Scientist: The target is UPF0102 protein FDZ69_08450, from bacteria: MTEARLSLGRLGEDLAVRHLEQRGFTILARNHRTPVGELDIVARDRSHLLFIEVKTRRSTAFGVPAEAVGARKQRQIVRAAQWYLASRRFPDLQPRFDVIAVIAGRGEPAVTHIANAFGL

The starting antibody Fv, numbered sequentially along each chain, is: VH: DVQLVESGGGLVQPGGSRKLSCAASGFTSRLGATHWVRQAPEMGLEWVAYIWEFFGVTYYGDTVKGRFTISRDNPKNTLFLQMTSLRSEDTAMYYCAREEPPSPTSPYFMDYWGQGTSVTVSS VL: NIMLTQSPSSLAVSAGERVTMSCKSTQSLLFKNLGGSALAWYQQKPGQSPKLLIYWASTRASGVPDRFTGSGSGTDFTLTINSVQPEDLAVYYCHQDYGDSTFGGGTKLEIK

Predicted starting complex, target first:
């Protein structure tokens, strides 16, 4: 029963994808590998190309702050986005770097979507 | 052929502000990065900051973080380095330099440099 | 921060001699999946802005003479000038962009 033993990270990513689809985003890629790193989710709407980092935790005390992405990880994500765009054309889309934080505790999962977590 | 021209240097008093410009012409891709690099008199090169232009992601060296800010004017293809709270240690020739986007054979180097603009911080 | 240490700090040679200089990094600069190291060498002649000589540790930039050779991988890198010419009077800097961009302290080459 592999589905019953999904890792916390996979659960969080599935919830993030569902969150995005429910809000009208189109998922372009999941776990996209490049020579310089992996992109968790690539998505779009009419005006933006989203590069989304997913952070998942089991649960914490009330008030856990949204996670910042450190400078090293930001560089890795931007480099991976450069590789993603090397062979693809999105002339009308603005790039955006988002974070989706997922708390998958005892109750209903909490999904927090942080738009423009870094960059413009 | 990419050409970079810095301007806006000059004499400024300690604690003052100065805005440098880097005007680019002839480049072919916006997926790359533009760097600011400085060189104090008789000293080596010191990296100051860069921006990945298409993504708008910026980074600053520890010696300038919180005092210097990169901005851009996309219609004019010009980047700016806004410098505040200037100190004598900021006296240097300031270069802008261009890093092309990666490919399997040529990532992560600065192949175009301007001629520099001089900033002197002195009473 | 990734630090680069260049040695020697200066040297003087006669035209026609072979010169080597070293750049050592505190961390590996190797992108394993690309098969190369994010290290470049720059030449700065007196009164001029820096000029790219070598990128990806060993690839000569366009227009750079064959006498300039870069080698090394990971943490240890060498720039070699096989037959030094009078116009090679300069300071040579190594640079990495694997992490936060940094330069080495430079090696000053003088021609006797």
């Amino acid at each position: 029963m592999t589905e019953a033993r999904l890792s916390l990270g996979r659960l969080g990513e599935d919830l993030a994808v569902r969150h995005l689809e429910q809000r009208g985003f189109t998922i372009l890629a999941r776990n996209h590998r490049t020579p310089v790193g992996e992109l968790d989710i690539v998505a779009r709407d009419r005006s933006h190309l989203l590069f989304i980092e997913v952070k998942t935790r089991r649960s914490t005390a009330f008030g856990v702050p949204a996670e910042a992405v450190g400078a090293r990880k930001q560089r890795q994500i931007v480099r991976a986005a450069q590789w993603y765009l090397a062979s693809r054309r999105f002339p009308d889309l603005q790039p955006r770097f988002d974070v989706i934080a997922v708390i998958a505790g005892r109750g209903e999962p909490a999904v927090t979507h942080i738009a423009n977590a870094f960059g413009l | 052929d990419v050409q970079l021209v810095e301007s806006g240097g000059g004499l400024v008093q300690p604690g003052g502000s100065r805005k440098l410009s880097c005007a680019a012409s002839g480049f072919t891709s916006r997926l790359g990065a533009t760097h600011w690099v400085r060189q104090a008199p008789e000293m080596g090169l010191e990296w100051v900051a860069y921006i990945w232009e298409f993504f708008g992601v910026t980074y600053y060296g520890d010696t300038v973080k919180g005092r210097f800010t990169i901005s851009r004017d996309n219609p004019k293809n010009t980047l700016f380095l806004q410098m505040t709270s200037l100190r004598s240690e900021d006296t240097a020739m300031y270069y802008c330099a261009r890093e092309e986007p990666p490919s399997p054979t040529s990532p992560y180097f600065m192949d175009y440099w301007g001629q520099g603009t001089s900033v002197t911080v002195s009473s | 921060n990734i630090m680069l240490t260049q040695s020697p700090s200066s040297l003087a040679v006669s035209a026609g001699e072979r010169v080597t200089m070293s750049c050592k990094s505190t961390q590996s600069l190797l992108f394993k999946n690309l098969g190369g190291s994010a290290l470049a060498w720059y030449q700065q002649k007196p009164g001029q802005s820096p000029k790219l000589l070598i990128y990806w540790a060993s690839t000569r930039a366009s227009g750079v003479p064959d006498r300039f050779t870069g080698s090394g991988s990971g943490t240890d890198f060498t720039l070699t000038i096989n037959s030094v010419q009078p116009e090679d009077l300069a300071v040579y800097y190594c640079h990495q962009d694997y992490g936060d961009s940094t330069f080495g302290g430079g090696t000053k080459l003088e021609i006797k």

All structures and binding outcomes here are predictions from modeled interfaces, not measurements.

What does heavy P101F, in CDR-H3, do?

Colleague: Predicted affinity rises. The proline only grazes target Q82, whereas phenylalanine lies against both Q82 and W83, taking over from heavy P102 and P104. An aromatic ring probably covers this helix face better. This variant becomes the parent sequence.

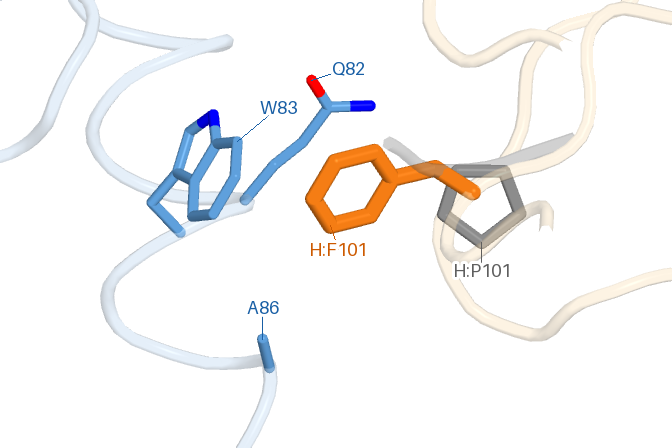
Heavy P101F beside target Q82, W83 and A86, with the old side chain gray, the new one orange and target residues blue. Each close-up shows one of several predicted models, with close polar atoms joined by dashes; the discussion ignores those that don't recur across predictions.

Scientist: What about heavy F54S, in CDR-H2?

Colleague: Computed binding goes down sharply. Phenylalanine rests on target L85 and P95, a nonpolar patch that small, polar serine is unlikely to cover. The variant cannot be placed reliably on the target, so its contacts are unknown.

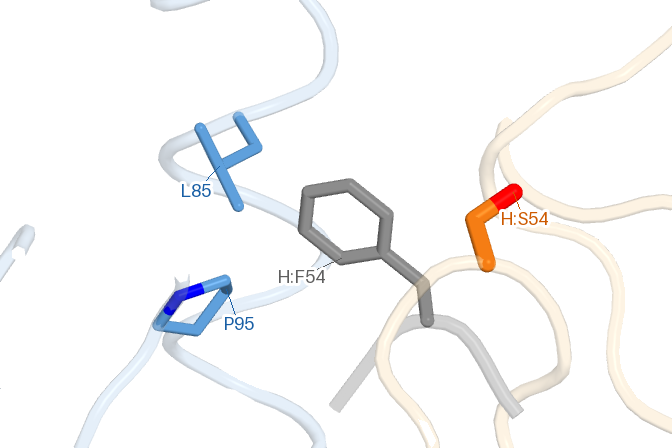
Heavy F54S with target L85 and P95.

Scientist: And heavy W52Y/Y108E, spanning CDR-H2 and CDR-H3?

Colleague: Predicted affinity falls. Heavy Y52 keeps the tryptophan's contacts with target R75 and V78, trades R79 for Q82, and hydrogen-bonds to R75. Heavy Y108 touches target V36 and R79 and hydrogen-bonds to W83, and glutamate retains none of that. This loss may be the cost, but the edits are not separated.

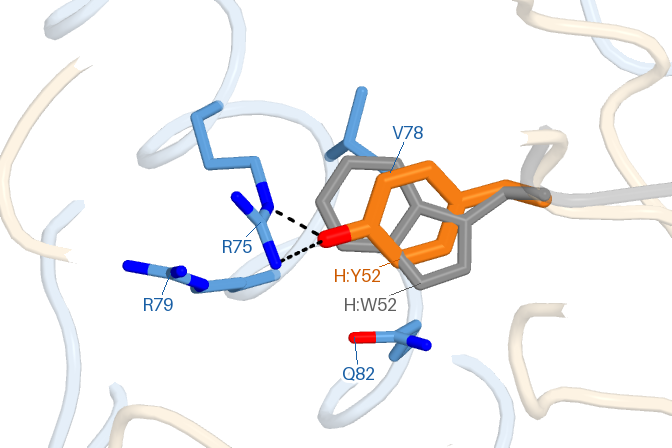
Heavy W52Y with target R75, V78, R79 and Q82.

Scientist: How does heavy Y108D fare alone?

Colleague: There is a large fall in predicted affinity. Aspartate forms a salt bridge with target R79 but gives up V36 and W83. Pairing a charge apparently cannot replace tyrosine's broad ring and hydrogen bond.

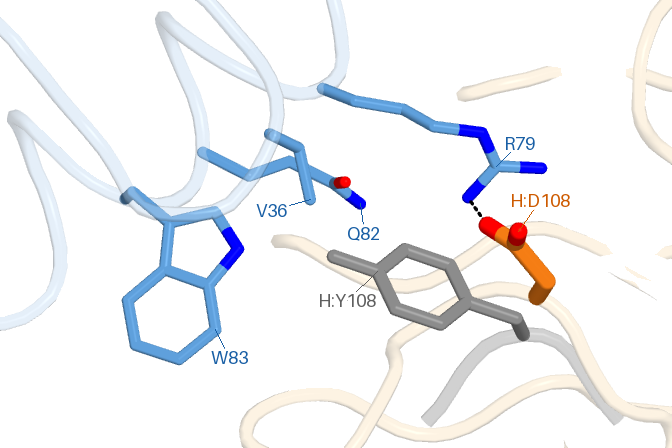
Heavy Y108D with target V36, R79, Q82 and W83.

Scientist: What happens with heavy L31R and light L34I, one in each CDR1?

Colleague: Computed binding goes down a long way. Heavy R31 keeps the backbone hydrogen bond to target Q82, but swaps leucine's nonpolar contact with L85 for a hydrogen bond to its backbone. Light I34 holds target P35 and loses W83. The antibody also repositions, and heavy F101 leaves W83. Reduced nonpolar coverage is a plausible cause, through either edit.

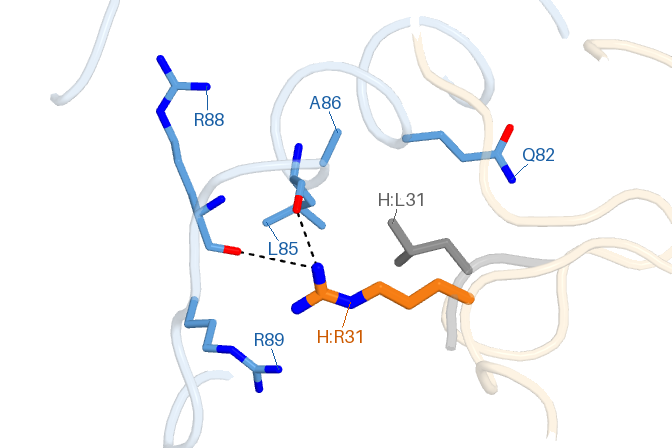
Heavy L31R with target Q82, L85, A86, R88 and R89.

Scientist: And heavy R30N/L31Y, both in CDR-H1?

Colleague: Predicted affinity falls steeply. Asparagine removes a positive charge that sits near target R89, while tyrosine puts a bulkier ring where leucine meets L85. No dependable bound arrangement emerges, so contacts cannot explain the result. Both variants replacing heavy L31 suffer, though each carries another edit.

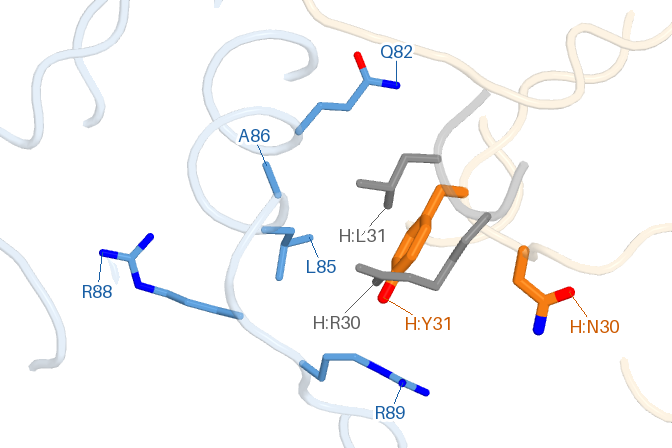
Heavy R30N/L31Y with target Q82, L85, A86, R88 and R89.

Scientist: What of light K32E/Y98D, in CDR-L1 and CDR-L3?

Colleague: Computed binding goes up. Light Y98 only brushes target R72, while aspartate makes a salt bridge with it. Light 32 has no lasting target contact as either residue. Both edits make the antibody more negative, which may suit this arginine-rich surface, and both enter the parent sequence.

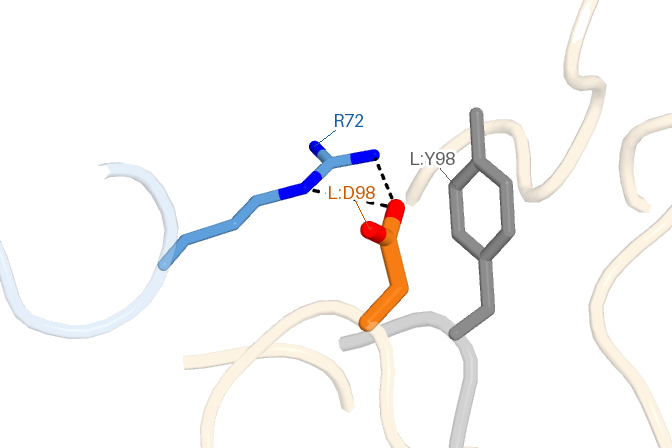
Light Y98D with target R72.

Scientist: What does the neighboring edit, light D97Y, do?

Colleague: Predicted affinity is about unchanged. Salt bridges to target R75 and R79 give way to a ring lying against R79. Those bridges may add little overall, or the new contact may compensate. The parent sequence keeps aspartate.

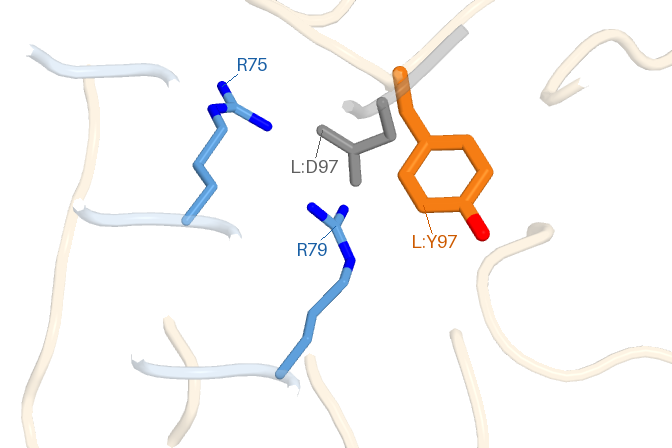
Light D97Y with target R75 and R79.

Scientist: And heavy Y59R, in CDR-H2?

Colleague: Computed binding holds roughly steady. Tyrosine hydrogen-bonds to target Q74 and touches G119; arginine meets A71 instead. Heavy G56 and V57 gain contacts, including with target F118 and L120, while heavy W52 loses R79. The changes seem to balance, and the edit is not kept.

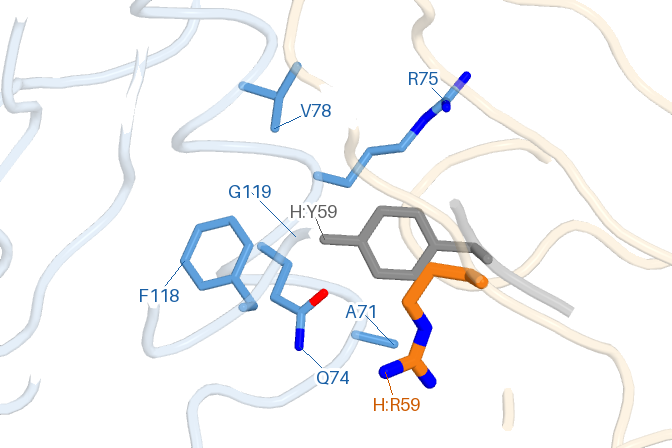
Heavy Y59R with target A71, Q74, R75, V78, F118 and G119.

Scientist: In the same loop, how about heavy F55V?

Colleague: Predicted affinity falls heavily. Phenylalanine nestles among target V78, A81, Q82, L85, P95 and F97, between a helix and neighboring strands. Valine loses V78, L85 and P95, and the antibody settles differently despite new backbone hydrogen bonds. This largely hydrophobic pocket seems to need more bulk.

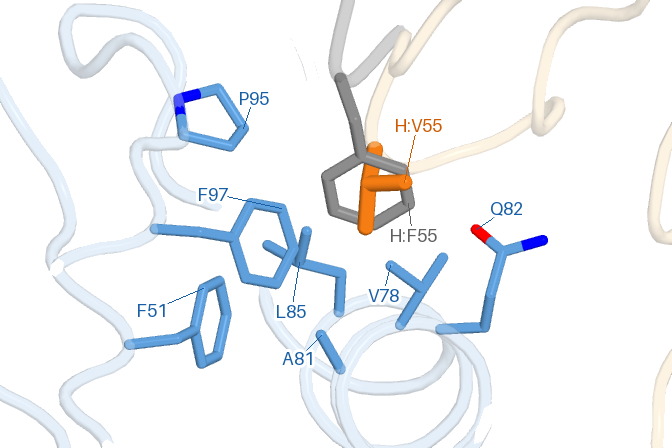
Heavy F55V with target F51, V78, A81, Q82, L85, P95 and F97.

Scientist: What comes of heavy F101Y with light D100S, in the two CDR3 loops?

Colleague: Computed binding goes down substantially. In the current parent sequence, heavy F101 contacts target Q82, W83 and A86; tyrosine retains only A86. Light D100 skims target R75, and serine loses that contact. The added hydroxyl may displace the ring, although the lost negative charge could also matter.

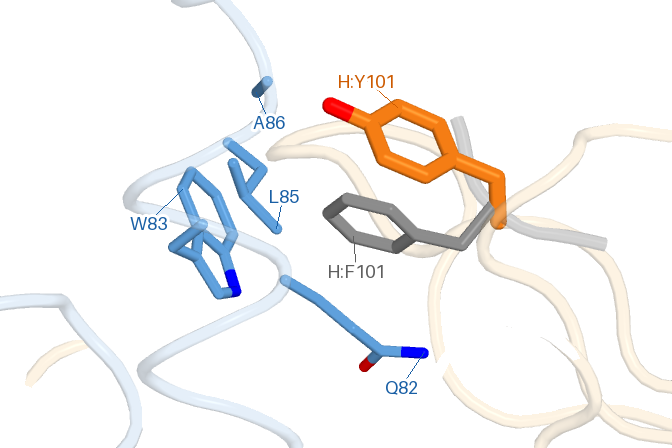
Heavy F101Y with target Q82, W83, L85 and A86.

Scientist: And heavy F101P, restoring the starting residue?

Colleague: Predicted affinity falls a great deal. Proline reaches only target Q82, losing W83 and A86. Heavy P102 returns to Q82 and W83, but appears to be a poor substitute for the aromatic ring.

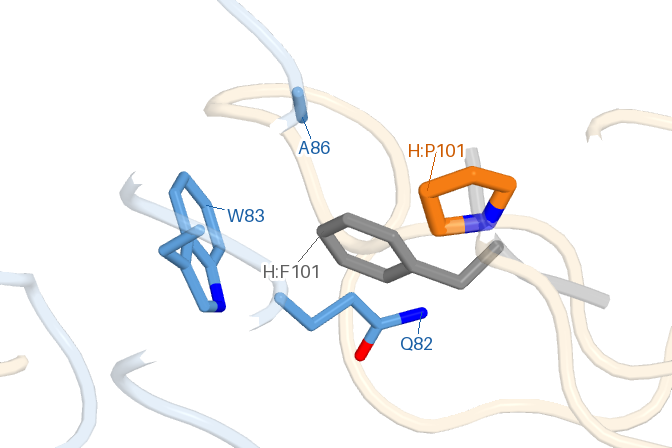
Heavy F101P with target Q82, W83 and A86.

Scientist: What does heavy F54W do?

Colleague: Computed binding goes down. Tryptophan keeps target L85 and P95 and adds a backbone hydrogen bond with Q94, so local contacts do not explain the decline. Heavy R30 loses its hydrogen bond to the backbone of target L85, hinting that the larger ring disturbs its surroundings.

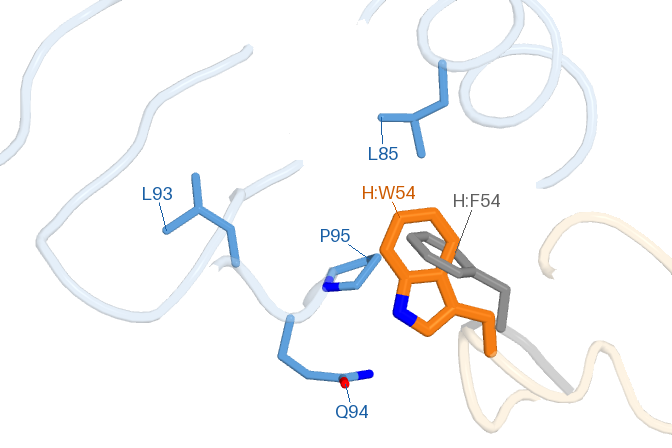
Heavy F54W with target L85, L93, Q94 and P95.

Scientist: How about light D97A/D98M?

Colleague: Predicted affinity hardly moves. The salt bridges to target R72, R75 and R79 disappear. Alanine has a backbone hydrogen bond with R79, and methionine lightly contacts R72 and R79. These bridges look dispensable, which cautions against crediting the earlier light K32E/Y98D gain to the R72 bridge alone. The parent sequence stands.

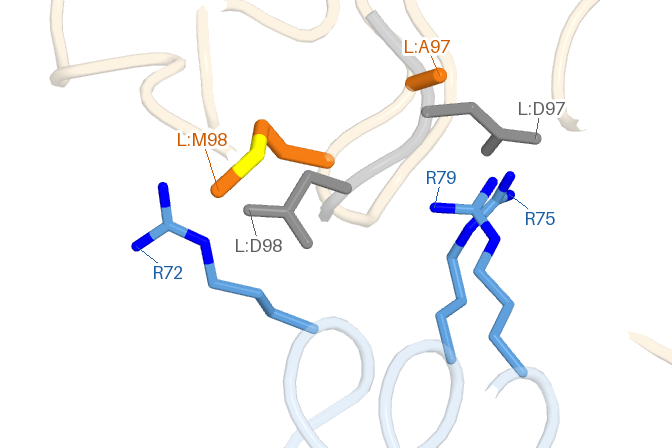
Light D97A/D98M with target R72, R75 and R79.

Scientist: And heavy F101I?

Colleague: Computed binding goes down markedly. Isoleucine holds none of phenylalanine's contacts with target Q82, W83 and A86, though heavy P104 reaches W83. Being hydrophobic seems insufficient here; the ring's flat shape and reach probably matter.

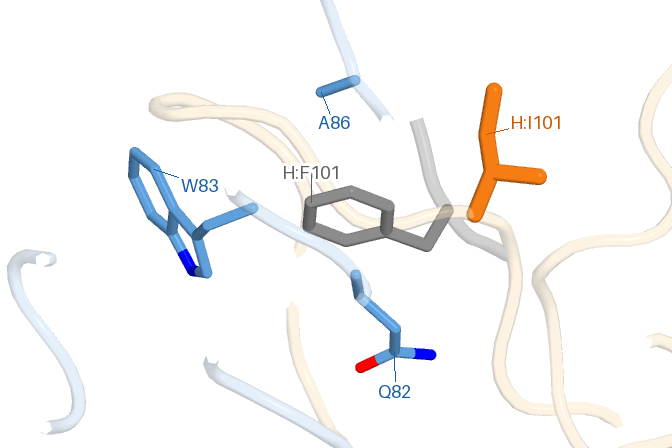
Heavy F101I with target Q82, W83 and A86.

Scientist: What about heavy Y59W together with light D97S?

Colleague: Predicted affinity stays much the same. Tryptophan gives up the hydrogen bond to target Q74 and the G119 contact, lying along A71, Q74 and R75. Serine loses the salt bridges to R75 and R79 but has a backbone hydrogen bond with R79. Both positions again look tolerant, and neither edit is retained.

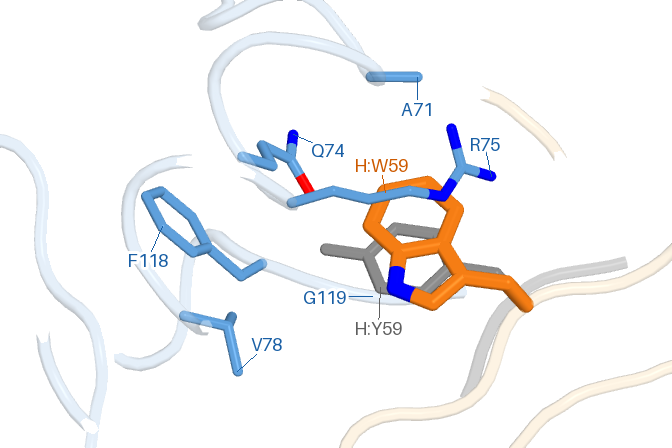
Heavy Y59W with target A71, Q74, R75, V78, F118 and G119.

Scientist: And heavy W52Y with light F31Y, in CDR-L1?

Colleague: Computed binding goes up. Heavy Y52 stays against target R75 and V78, loses R79, and hydrogen-bonds to R75 as heavy Y50 stops doing so. Light 31 contacts target V36 with either ring, and heavy V57 gains V78 and F118. A closer CDR-H2 fit may help, but neither edit is tested alone. The result does suggest that heavy Y108E drove the earlier decline with W52Y. Both edits join the parent sequence.

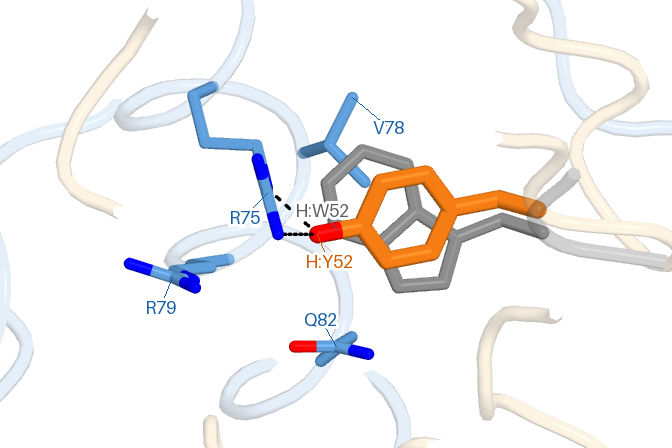
Heavy W52Y with target R75, V78, R79 and Q82.

Scientist: Which design is best overall?

Colleague: That last variant, carrying heavy W52Y/P101F and light F31Y/K32E/Y98D. Its predicted affinity is far above the starting design's, and its interface is modeled with confidence.

Its sequence is: VH: DVQLVESGGGLVQPGGSRKLSCAASGFTSRLGATHWVRQAPEMGLEWVAYIYEFFGVTYYGDTVKGRFTISRDNPKNTLFLQMTSLRSEDTAMYYCAREEFPSPTSPYFMDYWGQGTSVTVSS VL: NIMLTQSPSSLAVSAGERVTMSCKSTQSLLYENLGGSALAWYQQKPGQSPKLLIYWASTRASGVPDRFTGSGSGTDFTLTINSVQPEDLAVYYCHQDDGDSTFGGGTKLEIK

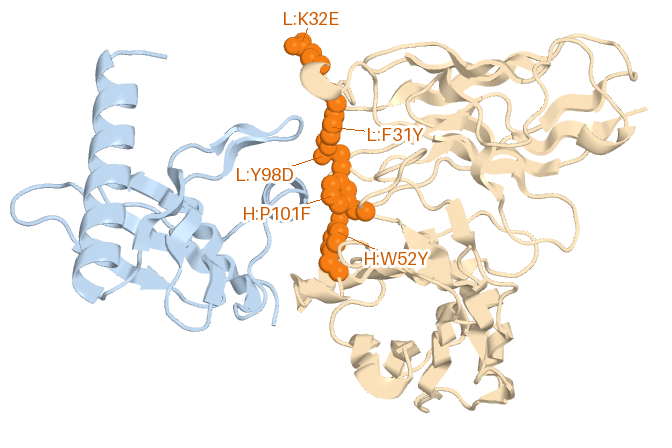
The whole final complex, with the target pale blue, the binder pale orange and side chains that differ from the start as orange spheres.

Scientist: So what does this target want from a binder?

Colleague: The predictions favor well-fitted aromatic rings on and beside the target helix spanning V78 to A86. Heavy F55 fills the pocket reaching P95 and F97, heavy F54 covers P95, heavy F101 lies against Q82 and W83, and heavy Y108 links V36, R79 and W83. Leucine at heavy 31, against target L85, and tyrosines at heavy 52 and light 31 are also favored, though only on evidence from paired edits.

Added negative charge on the light chain may help near target R72, R75 and R79, but individual salt bridges appear replaceable, and light 97 and heavy 59 accept varied side chains. The predictions argue against shrinking heavy F54 or F55, enlarging F54 to tryptophan, replacing F101 with proline, isoleucine or possibly tyrosine, and trading Y108 for an acidic residue.